The target is the Cupin type-2 domain-containing protein from Campylobacterales.

Target sequence: MEKIVWQNDVFNGVTIAKLFDGPHSKEIRINLEKGAQMKEHKAPGAIMVQVLSGKVDFSVGNENVILGALDMITLEPNVMHALTALENSIVRLSLSKNDDVSRVFRVLKS

Starting nanobody, numbered sequentially along the chain: EVQLVESGGGLVQAGGSLRLSCVASGINSELLEMAWYRQPPGNERDWVATILFDSPTYADSVKGRFTVSRDNAKNTLYLQMNSLEPEDTATYYCWDDIREIWGQGTLVTVSS

Predicted starting complex, target first:
């Protein structure tokens, strides 16, 4: 059993820390100063992005979704996304490690 | 299939500089968490630097001398090595922490 402390009241641009690297996911804390932006990126696994405090403008393709405290958005693998902080924000990014379909395909090809 | 290929190693005098590159091929997503490791002759592989998104961290032995960066448009990870010392002599490896794959390595030799 491992307790993960997400609280961090320091906001200076975009700061990122991996708080947990488990067998199934990486758990990443992102602190965004108001107005800061995490530029467009994508991940090879499914992700969950939850605003723990504050407010962010979350963009996917040509769509924007405003996420307030406790709101969460989920993305399939390889979907481009970006975040802009509308307030000082603490964001949880959970990156999935397991992809049963991709793992099966990799074994069959080798 | 994903492959990492390092380049930029070679022979350099103490106090000199080198820039290593690690090019990822066969990937369908960005390089999110990448690292450099090095293996001195006859020793174990040691961590050098990690970059998570745009947030670098460094081993104490290289802080202030080495800089890790990446270019997502080229799927390339860089290691700028300045003020090189003989103790920096090693085979340098690129590591993709998300996909858990190693590159083949590039040899850096620093002569006194």
């Amino acid at each position: 059993m491992e307790k993960i402390v997400w609280q961090n009241d320091v906001f200076n641009g975009v700061t990122i820390a991996k708080l947990f690297d488990g067998p199934h996911s990486k758990e990443i804390r992102i602190n965004l100063e108001k107005g800061a932006q995490m530029k467009e990126h994508k991940a090879p696994g499914a992700i969950m992005v939850q605003v723990l405090s504050g407010k962010v403008d979350f963009s996917v393709g040509n769509e924007n979704v405003i996420l307030g405290a406790l709101d969460m958005i989920t993305l399939e693998p390889n979907v481009m996304h970006a975040l802009t902080a509308l307030e000082n924000s603490i964001v949880r990014l959970s990156l999935s490690k397991n992809d049963d379909v991709s793992r099966v395909f990799r074994v069959l090809k080798s | 299939e994903v492959q990492l290929v390092e380049s930029g190693g070679g022979l350099v005098q103490a106090g000199g500089s080198l820039r290593l590159s690690c090019v990822a091929s066969g990937i369908n997503s960005e390089l999110l968490e990448m690292a450099w490791y090095r293996q001195p002759p006859g020793n174990e592989r040691d961590w050098v630097a990690t970059i998570l998104f745009d947030s670098p961290t460094y081993a104490d032995s290289v802080k202030g001398r080495f800089t890790v960066s990446r270019d997502n448009a080229k799927n390339t990870l860089y290691l700028q090595m300045n003020s090189l010392e003989p103790e920096d002599t090693a085979t340098y490896y690129c590591w993709d922490d998300i996909r858990e794959i190693w590159g083949q390595g590039t040899l850096v030799t620093v002569s006194s």

All structures and binding effects described here are computed predictions, and none has been measured.

If the starting binder acquires I98E, which way does predicted binding move?

Result: Upward. In CDR3, I98 rests against target K26, P44 and L95. Glutamate gives up L95 but keeps P44 and forms a salt bridge with K26, suggesting that charge pairing is worth more here than hydrophobic contact. This becomes the working design.

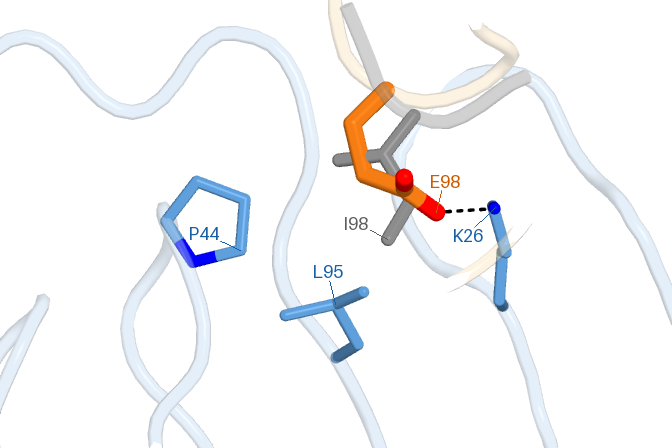
I98E near target K26, P44 and L95, with the old side chain gray, the new one orange and target residues blue. In every panel, a dashed line is a polar contact in that particular model; the text goes by what most predictions agree on, which may be fewer bonds.

Is predicted binding impaired by N28E?

Result: No, it is preserved. N28 in CDR1 only grazes target N78, and glutamate finds no lasting partner, so little seems at stake. The working design stays as it is.

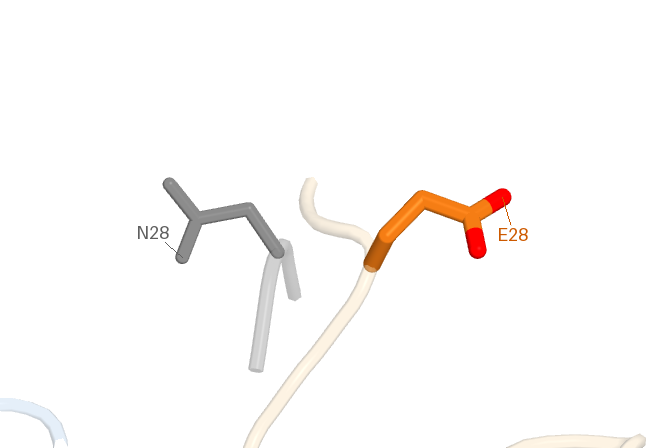
N28E, with the old binder overlaid on the new pose and no target residue near enough to draw.

Is modelled binding enhanced in the E33Q/F53L/E98V design?

Result: No, it is greatly diminished, and no reliable pose emerges. Binder E33 in CDR1 normally pairs with target K18 and K26, and E98 with K26, while F53 in CDR2 lies against target I16, M38 and H41. Neutralising both acids and shrinking the ring could each do harm, but their effects cannot be separated. The changes are dropped.

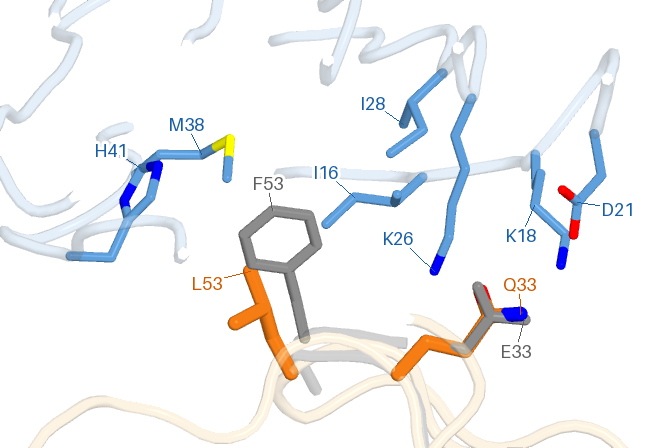
F53L and E33Q on the earlier pose, near target K18, K26, M38 and H41.

Would you expect L32V/S55D/D97S to push predicted affinity up or down?

Result: Far down, with no dependable pose. In the working design, L32 touches target A43 and P44, S55 touches target I16, and D97 pairs with target K26. A shorter hydrophobe, a charge beside isoleucine and a missing salt bridge are all plausible causes. None of the changes is kept.

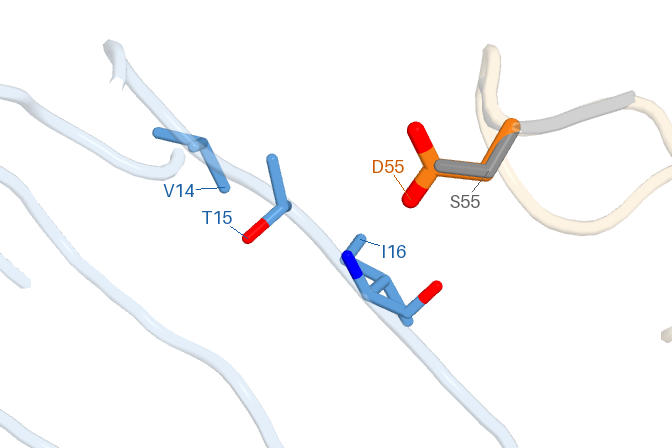
S55D on the earlier pose, near target V14, T15 and I16.

What is the predicted binding consequence of F53M?

Result: Binding is essentially unaltered. Methionine keeps the contacts with target I16 and M38 but loses H41, while binder L32 trades target A43 for L95. A long, flexible hydrophobe can apparently stand in for the ring. The working design retains F53.

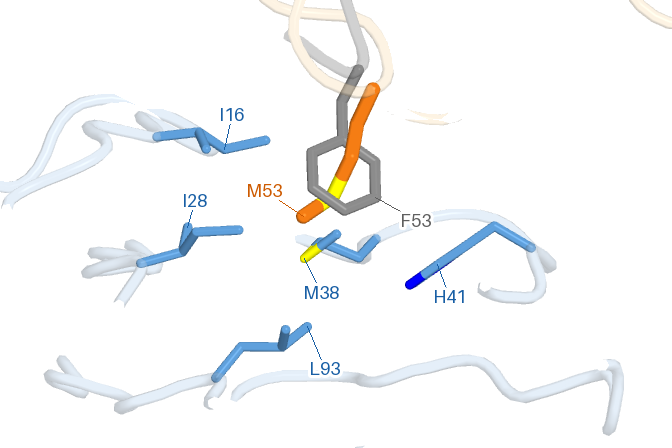
F53M among target I16, I28, M38, H41 and L93.

If the working design acquires E33R, where does computed binding go?

Result: Steeply downward, and the binder has no convincing pose. E33 forms salt bridges with target K18 and K26. Arginine would put a positive charge beside those lysines, probably turning attraction into repulsion, and the nearby target D21 evidently does not compensate. E33 stays.

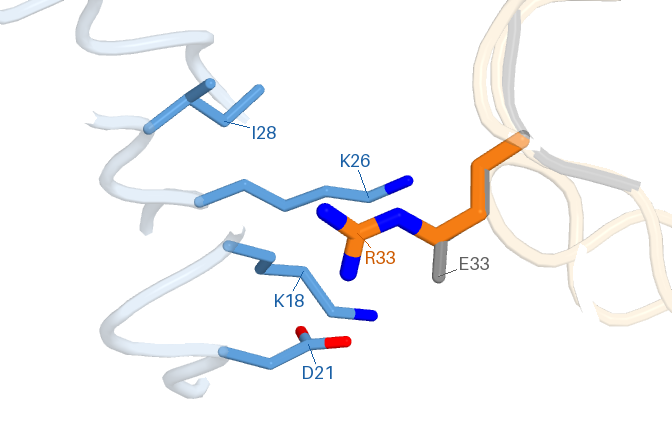
E33R on the earlier pose, near target K18, D21, K26 and I28.

Does F53L/D97Q/E98V impair predicted binding?

Result: Yes, severely, leaving no trustworthy pose. Both CDR3 acids that pair with target K26 are gone, as is the ring against target I16, M38 and H41. Any relief from removing the like charge near target D21 seems insufficient. The changes are discarded.

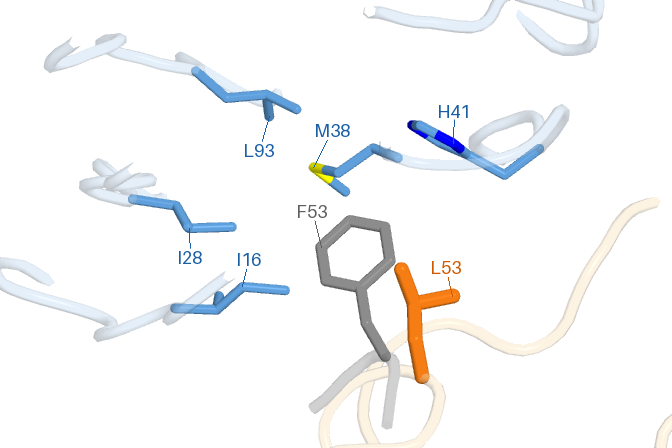
F53L on the earlier pose, near target I16, M38 and H41.

Does R99Y enhance modelled binding?

Result: No, it is about the same. R99 in CDR3 only brushes target P44, and tyrosine makes similarly faint contact with target P44 and R106. The position looks peripheral, and the working design is unchanged.

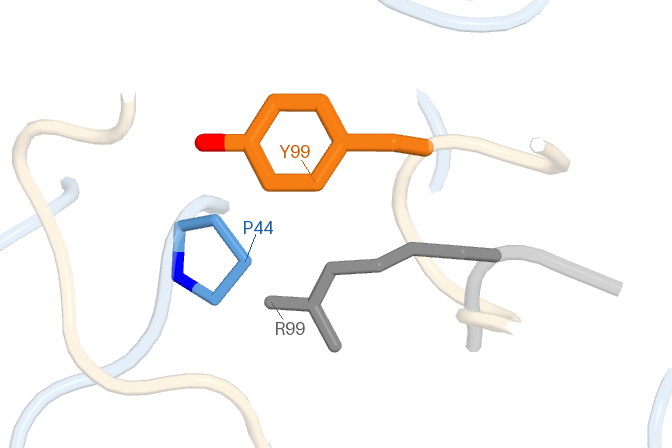
R99Y beside target P44.

In your view, does S29A raise or lower predicted affinity?

Result: Neither, it seems. S29 in CDR1 skims target K42, P44 and N78. Alanine holds no steady contact, though binder N28 gains a hydrogen bond to K42. The serine appears to contribute little, and the change is not adopted.

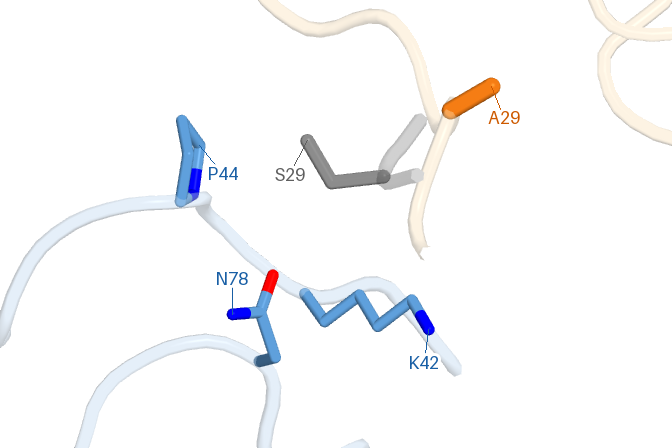
S29A near target K42, P44 and N78.

How would you summarise the predicted effect of S55I/R99Y?

Result: Enhanced binding. S55 in CDR2 touches only target I16, whereas isoleucine spreads over the hydrophobic V14, I16 and M38. Y99 merely grazes target V101, and R99Y alone made no difference, so S55I is the likelier source of the gain.

The pose also shifts. Binder F53 adds target A43 and L93, and E30 gains a salt bridge with target K42, while L32 loses target A43 and L52 loses target K18. Both changes enter the working design.

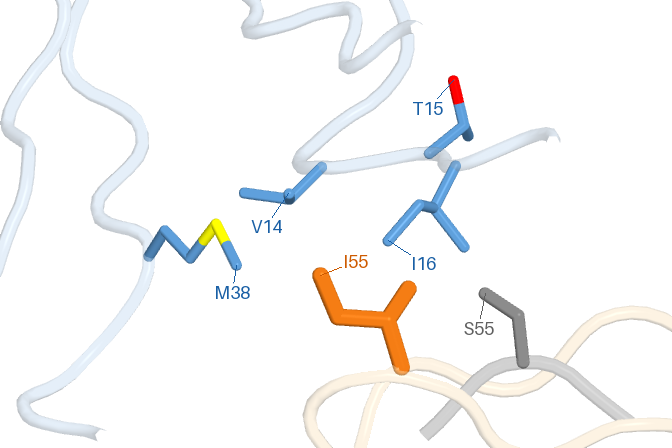
S55I near target V14, T15, I16 and M38.

Suppose the working design takes on E33W/F53W/E98Q. Which way does predicted binding move?

Result: Sharply downward. In a shifted pose, W33 lies against target K18, I28 and L95, and Q98 against P44, but neither can form the former salt bridges. W53 gains a hydrogen bond to the backbone of target K42 while losing I16 and A43. The new contacts apparently cannot make up for the lost ones, and the changes are set aside.

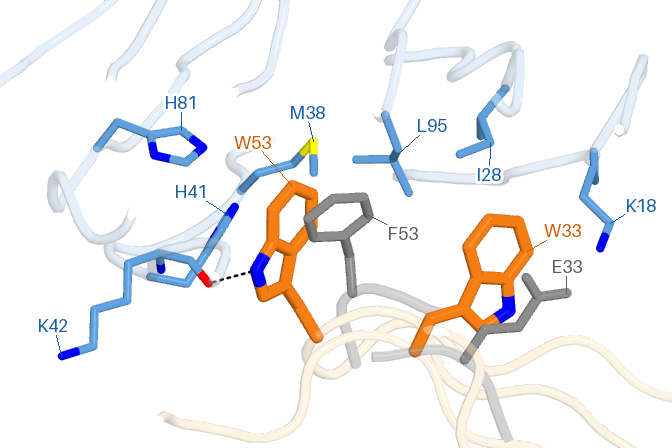
F53W and E33W among target K18, I28, M38, H41, K42 and L95.

Is computed binding impaired by L52K/E98D?

Result: Yes, heavily, and no credible pose is found. L52 in CDR2 sits against target I16 and I28, a nonpolar setting likely to disfavor lysine. Aspartate keeps the charge that E98 offers target K26, but with less reach. Either change could contribute, and neither is retained.

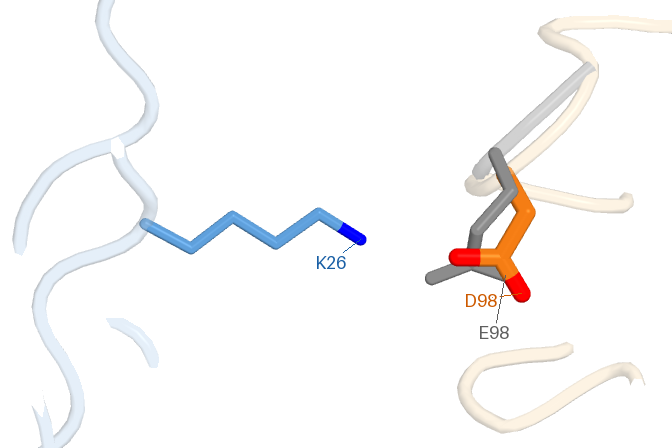
E98D on the earlier pose, beside target K26.

Is predicted binding enhanced by E33Q/I55T?

Result: No, it falls a long way, without a reliable pose. Glutamine lacks the charge that pairs E33 with target K18 and K26. Threonine offers less nonpolar surface than I55 to target V14, I16 and M38. Both losses may matter, and the working design stands.

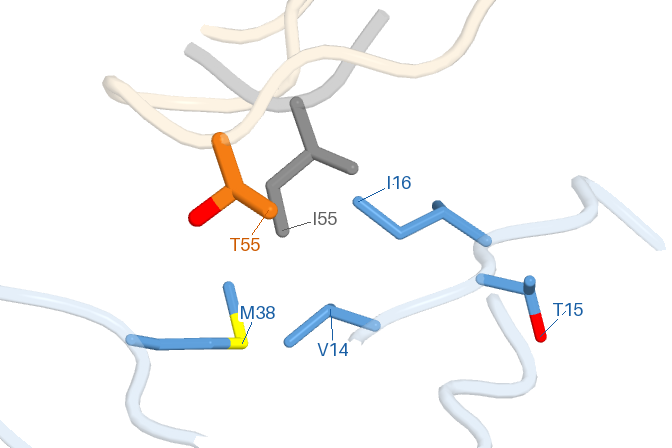
I55T near target V14, T15, I16 and M38.

Do you think L52F/F53I/Y99D moves modelled affinity up or down?

Result: Down, by a large margin. The pose shifts, and F52 adds target L93 and L95 to I16 and I28. However, I53 keeps only target H41, losing I16, M38, A43 and L93. D99 has no stable partner, and binder E30 loses its bridge to target K42. The reduced packing at binder position 53 is a plausible cause, though it is not isolated. The changes are left behind.

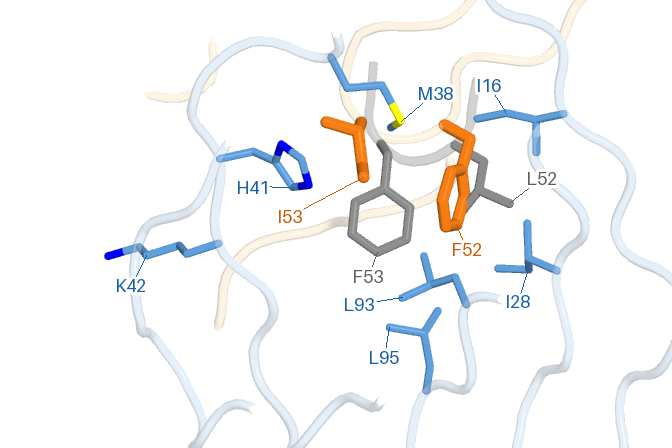
F53I and L52F among target I16, I28, M38, H41, L93 and L95.

What does E30D/F53N mean for predicted binding?

Result: Much reduced binding, with no dependable pose. Aspartate shortens the CDR1 acid that reaches target K42. Asparagine puts a small polar group where F53 meets the largely nonpolar patch of target I16, M38, H41, A43 and L93, which is probably a poor match. Neither change is carried forward.

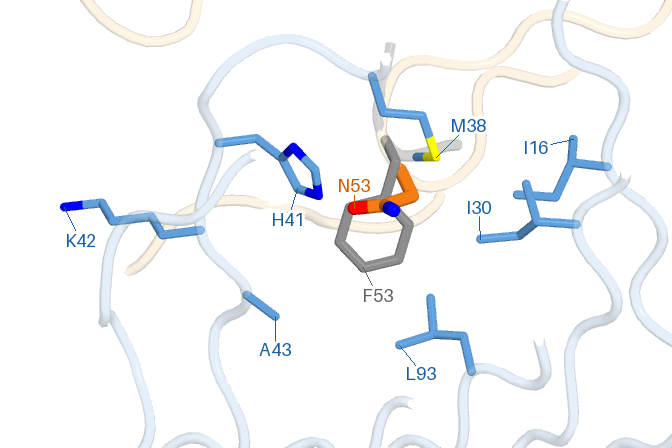
F53N near target I16, M38, H41, A43 and L93.

With S29N/E30M/L32F in the working design, which direction does predicted binding take?

Result: Upward. M30 gives up the salt bridge to target K42 but lies along K42, A43 and P44. F32 reaches target A43, P44 and L95, where leucine touched only P44. Binder position 29 has no steady contact before or after. Broader hydrophobic coverage by CDR1 probably explains the gain, though no single change can be credited. All three join the working design.

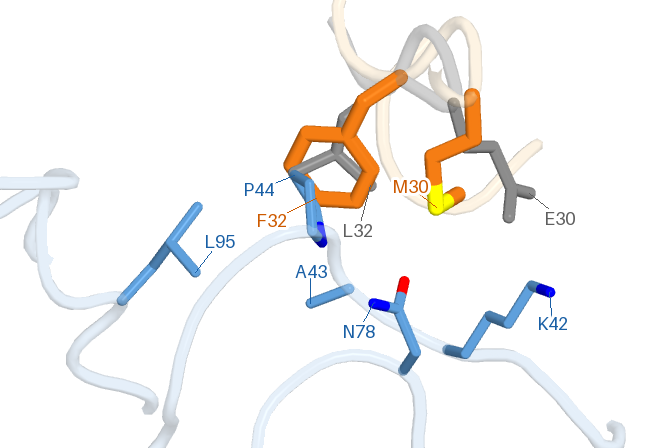
L32F and E30M near target K42, A43, P44, N78 and L95.

Is modelled binding impaired by F53L/D54S/E98D?

Result: Yes, strongly. L53 keeps target M38 and H41 but loses I16, A43 and L93. Binder position 54 makes no lasting contact either way, and D98 still pairs with target K26. Elsewhere, binder M30 loses target P44 and I55 loses target M38, while N29 and F32 gain contacts. Thinner packing by CDR2 seems the likeliest explanation. The working design is kept.

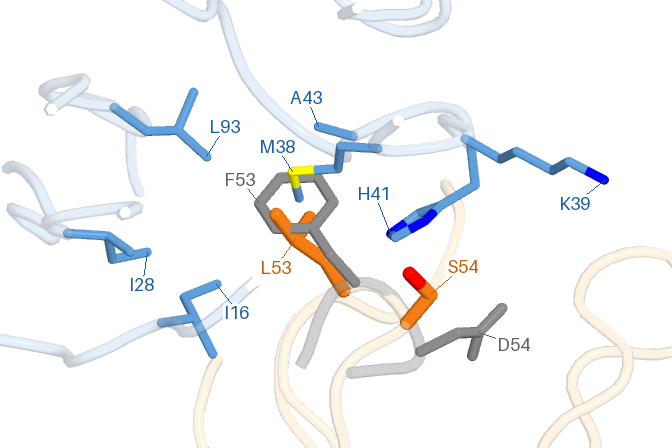
F53L and D54S near target I16, M38, H41, A43 and L93.

Does the D97Q/E98I design enhance predicted binding?

Result: No, binding is greatly diminished and no convincing pose remains. D97 pairs with target K18 and K26, and E98 with K26. Removing both charges probably leaves CDR3 without its hold on these lysines. The changes are not taken up.

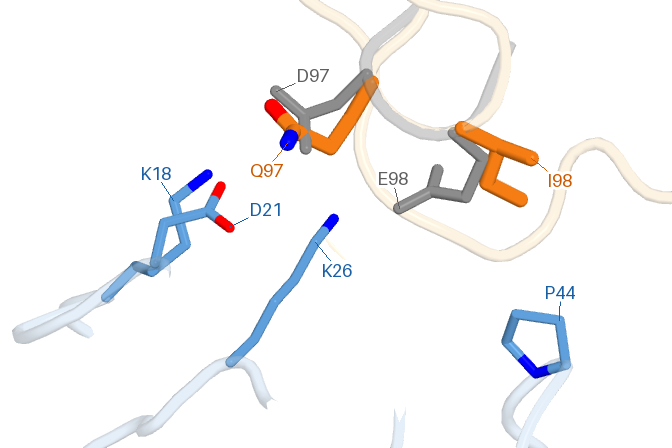
D97Q and E98I on the earlier pose, near target K18, D21, K26 and P44.

The best design overall carries S29N/E30M/L32F/S55I/I98E/R99Y. It is predicted to bind far better than the starting nanobody, with moderate confidence in the modelled interface.

Final sequence: EVQLVESGGGLVQAGGSLRLSCVASGINNMLFEMAWYRQPPGNERDWVATILFDIPTYADSVKGRFTVSRDNAKNTLYLQMNSLEPEDTATYYCWDDEYEIWGQGTLVTVSS

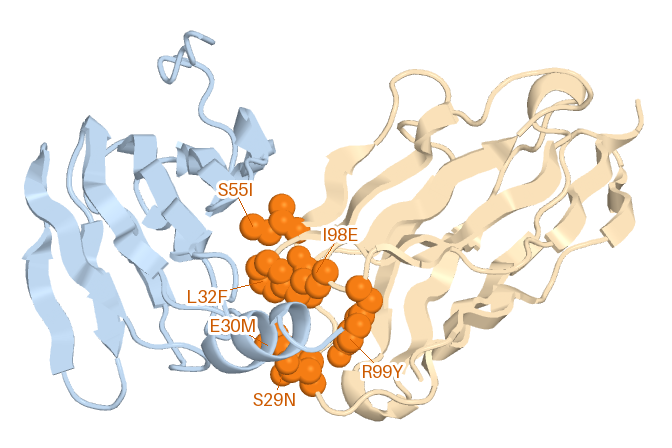
The whole final complex, with the target pale blue, the binder pale orange and side chains that differ from the start shown as orange spheres.

The predictions favor a binder that meets target K18 and K26 with acids at positions 33, 97 and 98, even though target D21 lies close by. The evidence is most direct for E33 and E98, since D97 is only ever changed alongside other residues.

Around these salt bridges, the predictions favor hydrophobic side chains. Binder L52 covers target I16 and I28, and I55 covers I16 and M38. F53 spans target I16, M38, H41, A43 and L93, with methionine a comparable substitute in the one setting tried. In CDR1, M30 and F32 together cover target K42, A43, P44 and L95. Binder positions 28, 29 and 99 appear more forgiving.

The predictions argue against reversing the charge at binder position 33. On the less direct evidence of combined changes, they also disfavor neutralising the three acids, placing polar or charged side chains at 52, 53 or 55, and replacing F53 with leucine, isoleucine or tryptophan.